Antibody Fv variants against Aquifex aeolicus aq_448

A glutamate near the end of a helix, ringed by heavy-chain side chains, is the landmark of this site on the UPF0166 protein aq_448 from Aquifex aeolicus. The binder is an antibody Fv. All structures and effects on binding described here come from computation, with nothing measured.

Target sequence: MKEVLMRIYSSKEENLEDYINKLFEGGIRGAVVLQGIAGFGKGREFHSEEIEVLSYELPVVIEVVEDREKLLNFLKENRETFKNCYITFERVKVWE

Starting Fv: VH: QVQLVQSGAEVKKPGASVKVSCKASGYTFTNQLMHWVRQAPGQGLEWMGYIYPKSGRTKYNEKFKGKATMTSDTSASTAYMELSSLRSDDTAVYYCARGSRGRHYFDYWGQGTTVTVSS VL: DIVMTQSPSTLSASVGDRVTITCKASQSIVSYVAWYQQKPGKAPKLLISDASKLQSGVPSRFSGSGSGTEFTLTISSLQPDDFATYFCQQDYRPPLTFGQGTKLEIK

In silico complex, binder last:
């Protein structure tokens, strides 16, 4: 049971394409980007589809299921890219 | 159908440079990593690094930083590796190899380019 | 760096034999292992990915197993075309590393 679900909380305005490219280049098993319809972060500015003319300020979550140690090494190798991201980990069981 | 065709054999003197090419066909060149792997005579395989043609970003095995430079020409679907300040121990076969869909195992390989460095 | 150690270095066998090649990683790499076959003067050919996933077009007599630190490539009944050098490779993290190779020779 060493697999984790990693969530990277971001927005399209931030370096989303660079995050996805780094995950791909890092040999990460796979990643899914989920589009948030509303949310706020540490700046406490509220963003929603009903308010935003352009959706690039809306929250996104990048989800990755991968080996825990592999992800920790990946984040260490890419510290500068992800240093300001809010990242959470959860243990998961993968149906096999 | 996926094919990687490398430039021909090279004979160089110490101190020279060489640029090896790898032309890709049968897939979208910008969607996959292109790796370079060397094999010294009678020896095993050694990973040198990769380029991601979509962004031009590279990652090098630390052993080859300053020795190897990887580039690509997306309009020609071609990856390049230049070796500088050649020494006799740079004599090897150099392969390009495609990374499998964002993973770092190599599902297609070029035929190899022999680089011989002799005085 | 993750060191991949293959054994044996050379293996002599006859057509029809069952052979096993072992690869040991210096740390756990889960199942991030690939196996390659290389014939003299030719590029390596991918046989197995993810420790056990047989690649398209590779004969079913080839199989792979293992997880963690120990991995095996098995050829269930050797054919003349199988005499070659075999390499394991980890794709767990850079730098990507290969085993030293196992030369499979006709007895």

Binder residues carry H: for the heavy chain or L: for the light chain, and target residues have no prefix. Numbering is sequential along each chain. Each variant is compared with its parent, the best design up to that point.

In the starting model, that glutamate, Glu25, contacts H:Leu33, H:Tyr50, H:Tyr52, H:Arg57 and H:His104. The light chain covers a neighbouring patch, where L:Tyr32 and L:Tyr92 lie against Lys70 and hydrogen-bond to nearby charged residues.

H:Gly102Asn, in CDR-H3, is predicted to destabilize the complex severely. The glycine sits just within reach of Phe24, Gly27 and Ile28, and the asparagine variant cannot be placed reliably on the target. The loop may lack room for a side chain here, or need a backbone shape that glycine adopts easily.

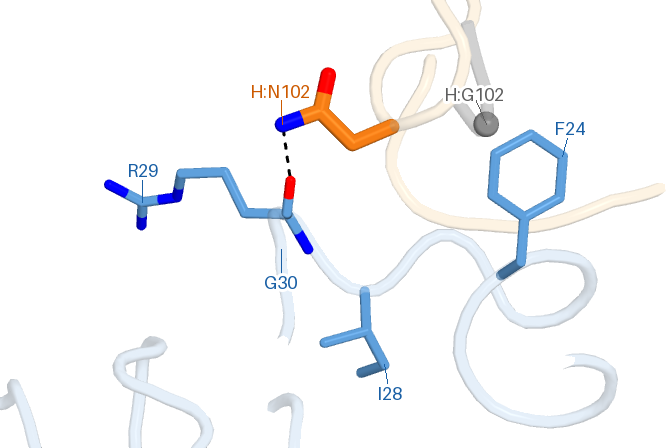
H:Gly102Asn near Phe24, Ile28, Arg29 and Gly30, with the old side chain gray, the new one orange and target residues blue. Only one of the repeated predictions is pictured each time, with dashes for its possible hydrogen bonds; only those that persist from model to model count as bonds in the text.

H:Tyr52Asp, in CDR-H2, is predicted to be harmful. The tyrosine ring rests on Asn21, Phe24 and Glu25, whereas the aspartate variant has no dependable docked structure. Bringing a negative charge close to Glu25 is a plausible cause.

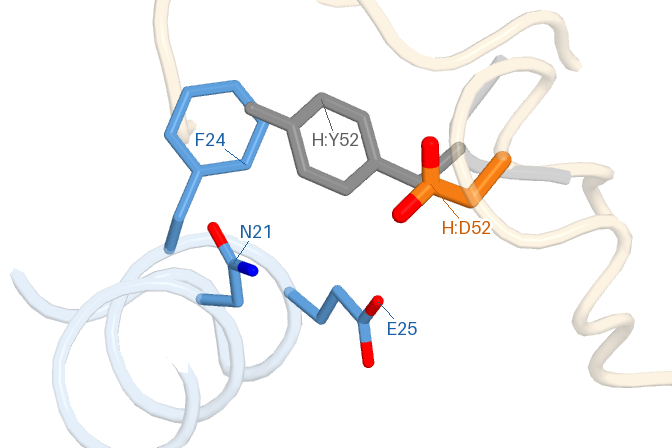
H:Tyr52Asp beside Asn21, Phe24 and Glu25.

With H:His104Gln, in CDR-H3, the modelled interface deteriorates sharply. Histidine hydrogen-bonds to the Glu25 backbone and lies over Gly26 and Gly27, while glutamine leaves the binding geometry uncertain. Glycines expose the target's main chain, and a compact polar ring probably fits that surface better than a flexible amide.

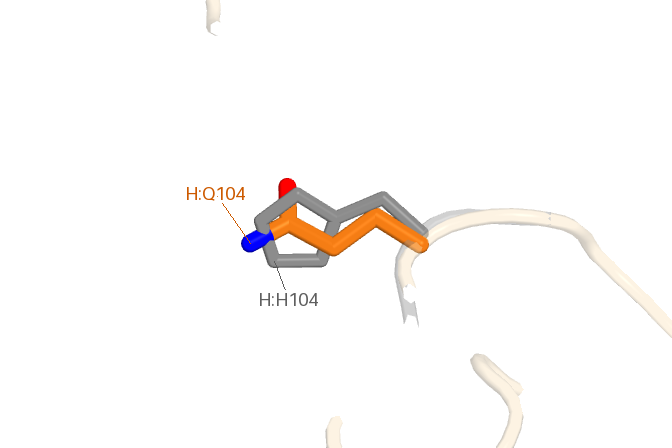
H:His104Gln, with the old binder overlaid on the new pose and no target residue near enough to draw.

H:Arg101Gly, also in CDR-H3, is predicted to stabilize the complex greatly. Both residues only graze Phe24, but H:His104 gains a hydrogen bond to the Gly27 backbone. The benefit therefore seems indirect: replacing a bulky, charged residue with a flexible one may let the loop settle against the target. This variant becomes the parent.

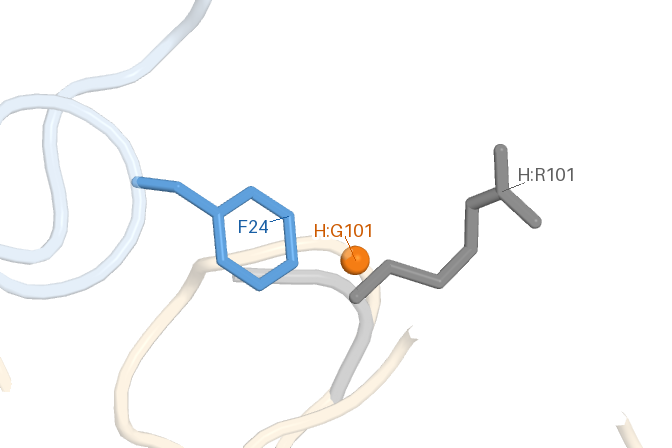
H:Arg101Gly next to Phe24.

H:Tyr50Lys + L:Tyr32Asp, in CDR-H2 and CDR-L1, is predicted to be very harmful. The lysine keeps the hydrogen bond to the Glu25 backbone but loses the ring's packing. The aspartate trades a hydrogen bond to Glu66 and packing on Lys70 for salt bridges with Arg29 and Lys70. In addition, H:Arg103 moves near those same positive residues, and the L:Tyr92 backbone loses its bond to Lys70. The new salt bridges apparently cannot offset these changes, though neither mutation can be blamed alone.

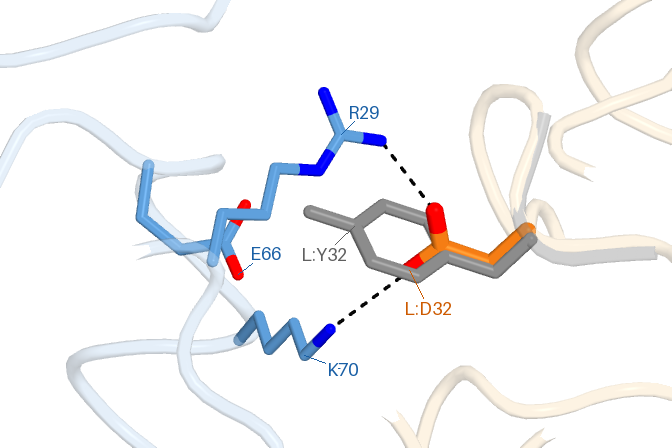
L:Tyr32Asp among Arg29, Glu66 and Lys70.

L:Val30Thr, in CDR-L1, is predicted to be harmless, with no real gain. Valine packs against Asp67, which the similarly sized but more polar threonine only brushes. That contact seems to matter little, and the parent stays.

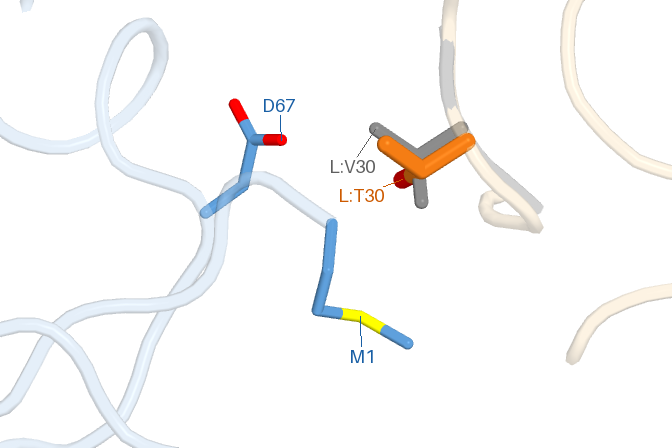
L:Val30Thr near Met1 and Asp67.

H:Arg103Gln + L:Arg93Gln, in CDR-H3 and CDR-L3, leaves the modelled interface about as good as before. Both arginines make only marginal contact, whereas H:Gln103 packs against Arg29 and L:Gln93 hydrogen-bonds to Asn73. Arg29 also gains contacts with L:Ser31, L:Tyr32 and L:Asp50. The contacts do not explain the lack of benefit, and neither mutation is kept.

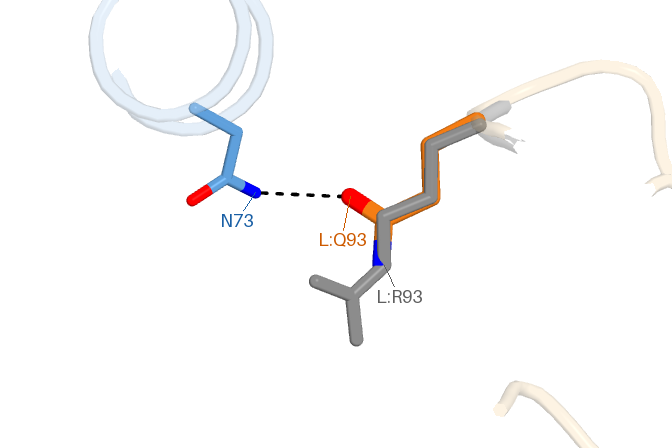
L:Arg93Gln beside Asn73.

H:Gln32Asn + H:Ser55Asn, in CDR-H1 and CDR-H2, is predicted to be slightly helpful. Position 32 still skims Phe24, and position 55 still hydrogen-bonds to Glu25. What is new is a hydrogen bond from H:Lys54 to Asn21, perhaps reflecting a small adjustment of CDR-H2. The effects of the mutations cannot be separated, and both pass into the parent.

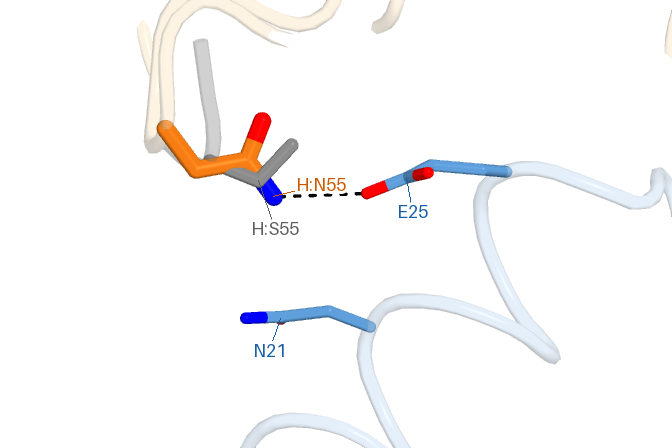
H:Ser55Asn with Asn21 and Glu25.

H:Gly102Leu + H:Arg103Leu is predicted to destabilize the complex strongly. In the parent, this stretch of CDR-H3 passes lightly over Phe24, Gly27, Ile28 and Arg29. With the leucines, no trustworthy arrangement emerges. Given the asparagine result at H:Gly102, losing the glycine is the likelier cause, although this pair does not isolate it.

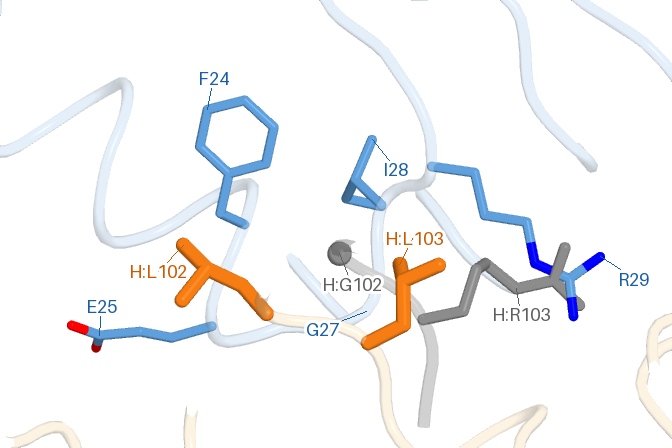
H:Gly102Leu + H:Arg103Leu near Phe24, Glu25, Gly27, Ile28 and Arg29.

L:Ser31Asp, in CDR-L1, is predicted to be neutral. Serine has no persistent target contact, while aspartate forms a salt bridge with Arg29. L:Asp50 does likewise, and H:Arg103 and L:Tyr32 pack against the same arginine. The cost of stripping water from these charges may cancel their attraction. The parent keeps serine.

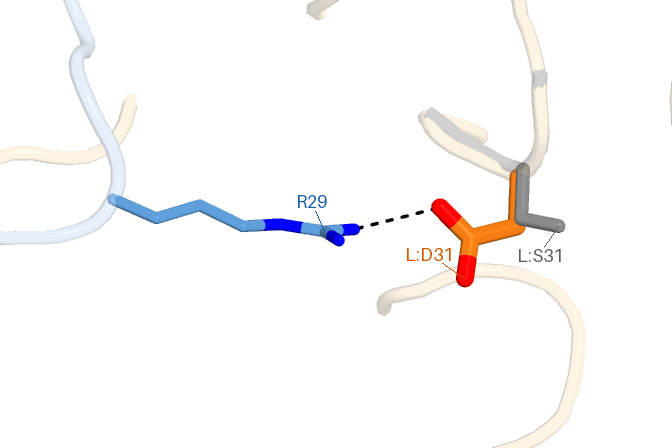
L:Ser31Asp next to Arg29.

With H:Leu33Pro, in CDR-H1, the modelled interface deteriorates badly. Leucine packs against Phe24 and Glu25, but proline reaches only Phe24. H:Tyr50 also loses its packing on Glu25, and a salt bridge gained between H:Lys59 and Glu77 does not compensate. Proline probably loosens the enclosure around Glu25 and may also strain the binder's backbone.

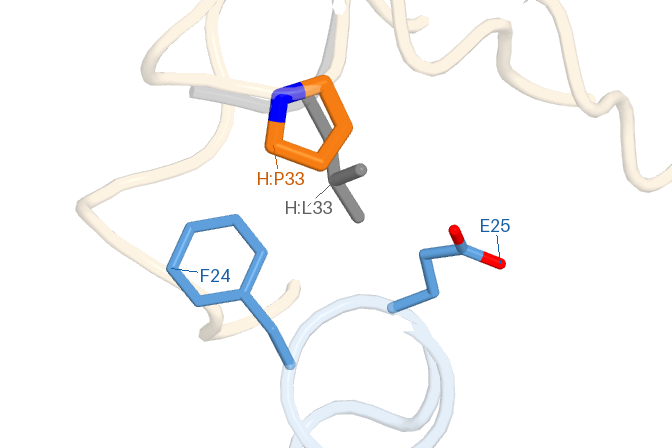
H:Leu33Pro beside Phe24 and Glu25.

H:Tyr52Asn is predicted to be harmless, but no better than the parent. Asparagine gives up the ring's contacts with Asn21 and Phe24, yet still packs against Glu25 and adds a hydrogen bond to it. Among other shifts, H:Lys54 loses its bond to Asn21. Since asparagine is close to aspartate in size, charge looks like the main problem with H:Tyr52Asp, although the parents differ. Tyrosine stays.

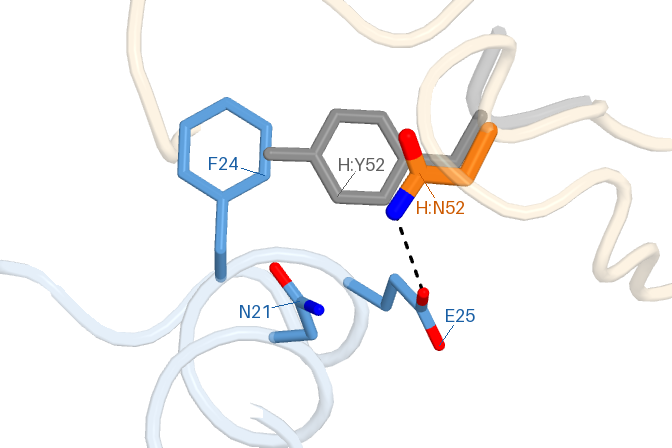
H:Tyr52Asn with Asn21, Phe24 and Glu25.

L:Arg93Leu, in CDR-L3, is predicted to stabilize the complex slightly. Arginine hardly reaches Asn73, whereas leucine packs against it. The L:Asp91 backbone gains a hydrogen bond to Lys70, L:Tyr92 gains packing on Asp67 while losing its bond to the Lys70 backbone, and H:Lys59 pairs with Glu77. A shorter, uncharged side chain may seat the loop a little better. The mutation is carried forward.

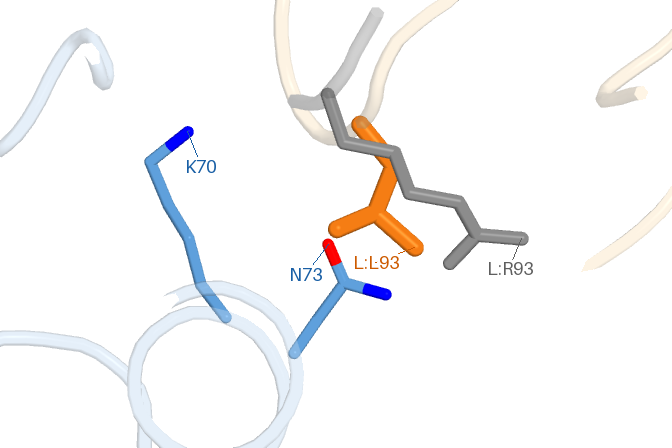
L:Arg93Leu near Lys70 and Asn73.

L:Val30Thr + L:Pro94Leu is predicted neither to stabilize nor to destabilize the complex appreciably. Packing at position 30 moves from Asp67 to Met1, and position 94, in CDR-L3, loses its faint contact with Glu77. H:Arg103 and L:Tyr32 close in on Arg29, the former bringing like charges together. Both mutated positions appear peripheral, and the parent is unchanged.

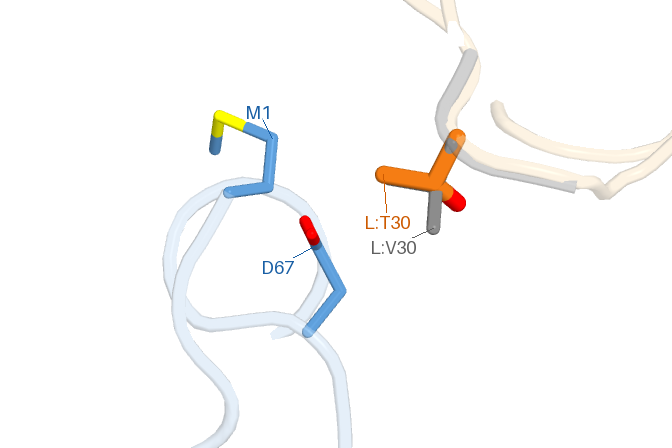
L:Val30Thr with Met1 and Asp67.

With H:Tyr52Asn + L:Val33Leu, the modelled interface holds roughly level. Asparagine again exchanges broad ring packing for a hydrogen bond to Glu25, and H:Lys54 again lets go of Asn21. Neither valine nor leucine at the CDR-L1 position keeps contact with the target, though L:Ser28 now bonds to Lys2 and L:Tyr32 packs against Glu66. Gains and losses seem to balance, and the pair is set aside.

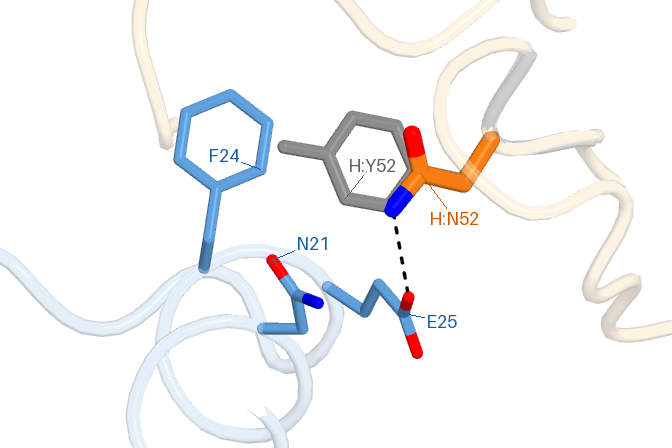
H:Tyr52Asn alongside Asn21, Phe24 and Glu25.

L:Tyr92Asn, in CDR-L3, is predicted to be harmful. Tyrosine hydrogen-bonds to Asp67, packs against Asp67 and Lys70, and bonds to Lys70 through its own backbone. Asparagine retains only a glancing contact with Lys70. It is probably too short to reach Asp67 and too small to cover the lysine's hydrocarbon stem.

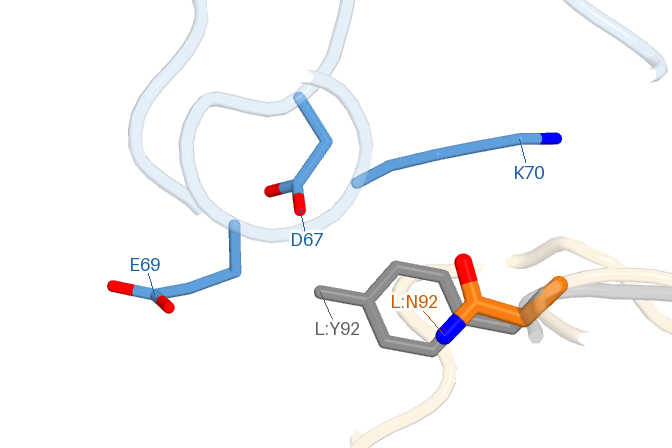
L:Tyr92Asn near Asp67, Glu69 and Lys70.

L:Pro94Leu on its own is predicted to be harmless. The slight contact with Glu77 disappears and nothing replaces it, consistent with a tolerant position at the rim. With no advantage, the mutation is not adopted.

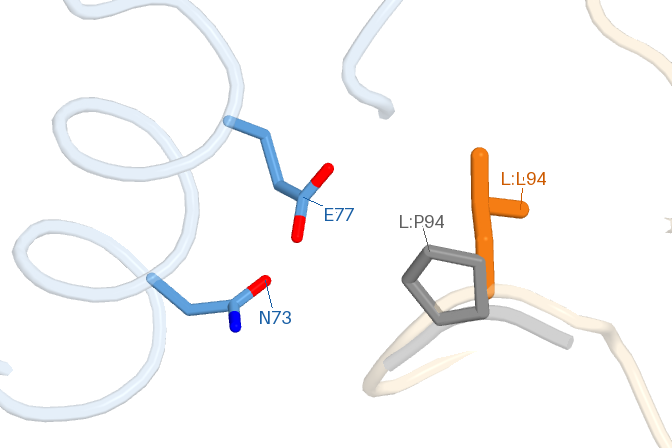
L:Pro94Leu with Asn73 and Glu77.

L:Leu93His is predicted to make little difference. Leucine's packing on Asn73 gives way to light contact with Lys70 and Asn73. The salt bridge from H:Lys59 to Glu77 is lost, while L:Tyr92 regains its bond to the Lys70 backbone and H:Lys54 packs against Asn21. Leucine stays, but its packing appears dispensable.

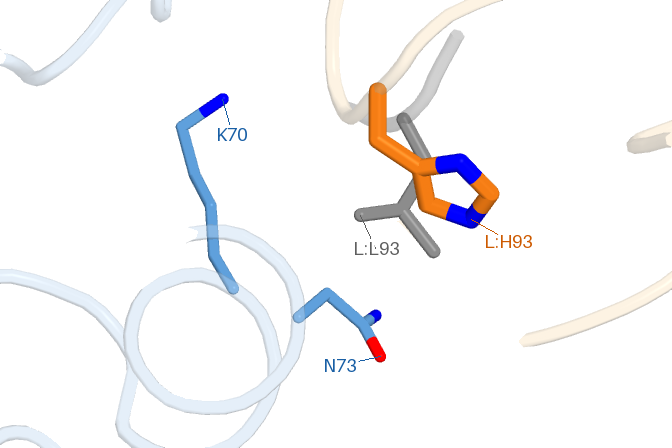
L:Leu93His beside Lys70 and Asn73.

H:His104Phe is predicted to destabilize the complex. Phenylalanine covers Glu25, Gly26 and Gly27 but cannot make histidine's hydrogen bonds to the Glu25 and Gly27 backbone. H:Gly102 gains a main-chain bond with Ile28, while some contacts with Asp67, Lys70 and Glu77 are lost. Together with the glutamine result, this suggests that the position needs both a ring and hydrogen-bonding ability.

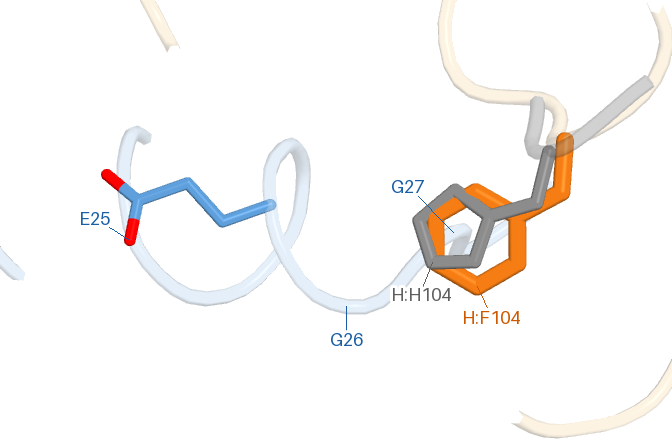
H:His104Phe over Glu25, Gly26 and Gly27.

The best design overall carries H:Gln32Asn + H:Ser55Asn + H:Arg101Gly + L:Arg93Leu. Its interface is modelled with confidence and improves greatly on the start, with H:Arg101Gly providing the largest predicted step.

Final Fv: VH: QVQLVQSGAEVKKPGASVKVSCKASGYTFTNNLMHWVRQAPGQGLEWMGYIYPKNGRTKYNEKFKGKATMTSDTSASTAYMELSSLRSDDTAVYYCARGSGGRHYFDYWGQGTTVTVSS VL: DIVMTQSPSTLSASVGDRVTITCKASQSIVSYVAWYQQKPGKAPKLLISDASKLQSGVPSRFSGSGSGTEFTLTISSLQPDDFATYFCQQDYLPPLTFGQGTKLEIK

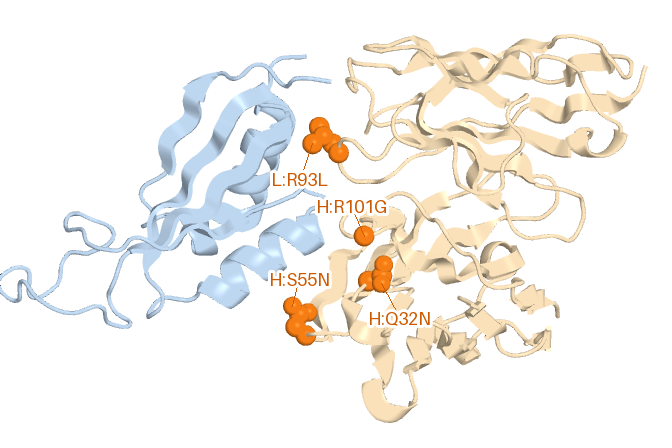
The whole final complex, with the target pale blue, the binder pale orange and side chains that differ from the start as orange spheres.

The predictions favor a binder that encloses Glu25 and follows the exposed backbone just beyond it. H:Leu33 and H:Tyr50 supply nonpolar and aromatic packing, H:Asn55 a hydrogen bond, and H:Arg57 salt bridges to Glu25 and Asp18. Either tyrosine or asparagine suits H:52. In CDR-H3, the preference is for glycine at H:101 and H:102, and for histidine at H:104 to cover the target's glycines while bonding to the main chain.

On the light chain, the models favor tyrosine at L:92 against Asp67 and Lys70. Keeping L:Tyr32 and H:Tyr50 also looks prudent, though they are only tested together. Leucine has a small edge over arginine at L:93, where histidine does about as well as leucine. L:30, L:31 and L:94 tolerate the substitutions tried.

The changes predicted to be worth avoiding are a side chain at H:102, proline at H:33, negative charge at H:52, loss of either the ring or the polarity at H:104, and a short amide at L:92. Extra salt bridges to Arg29 bring no predicted gain in any variant that forms them.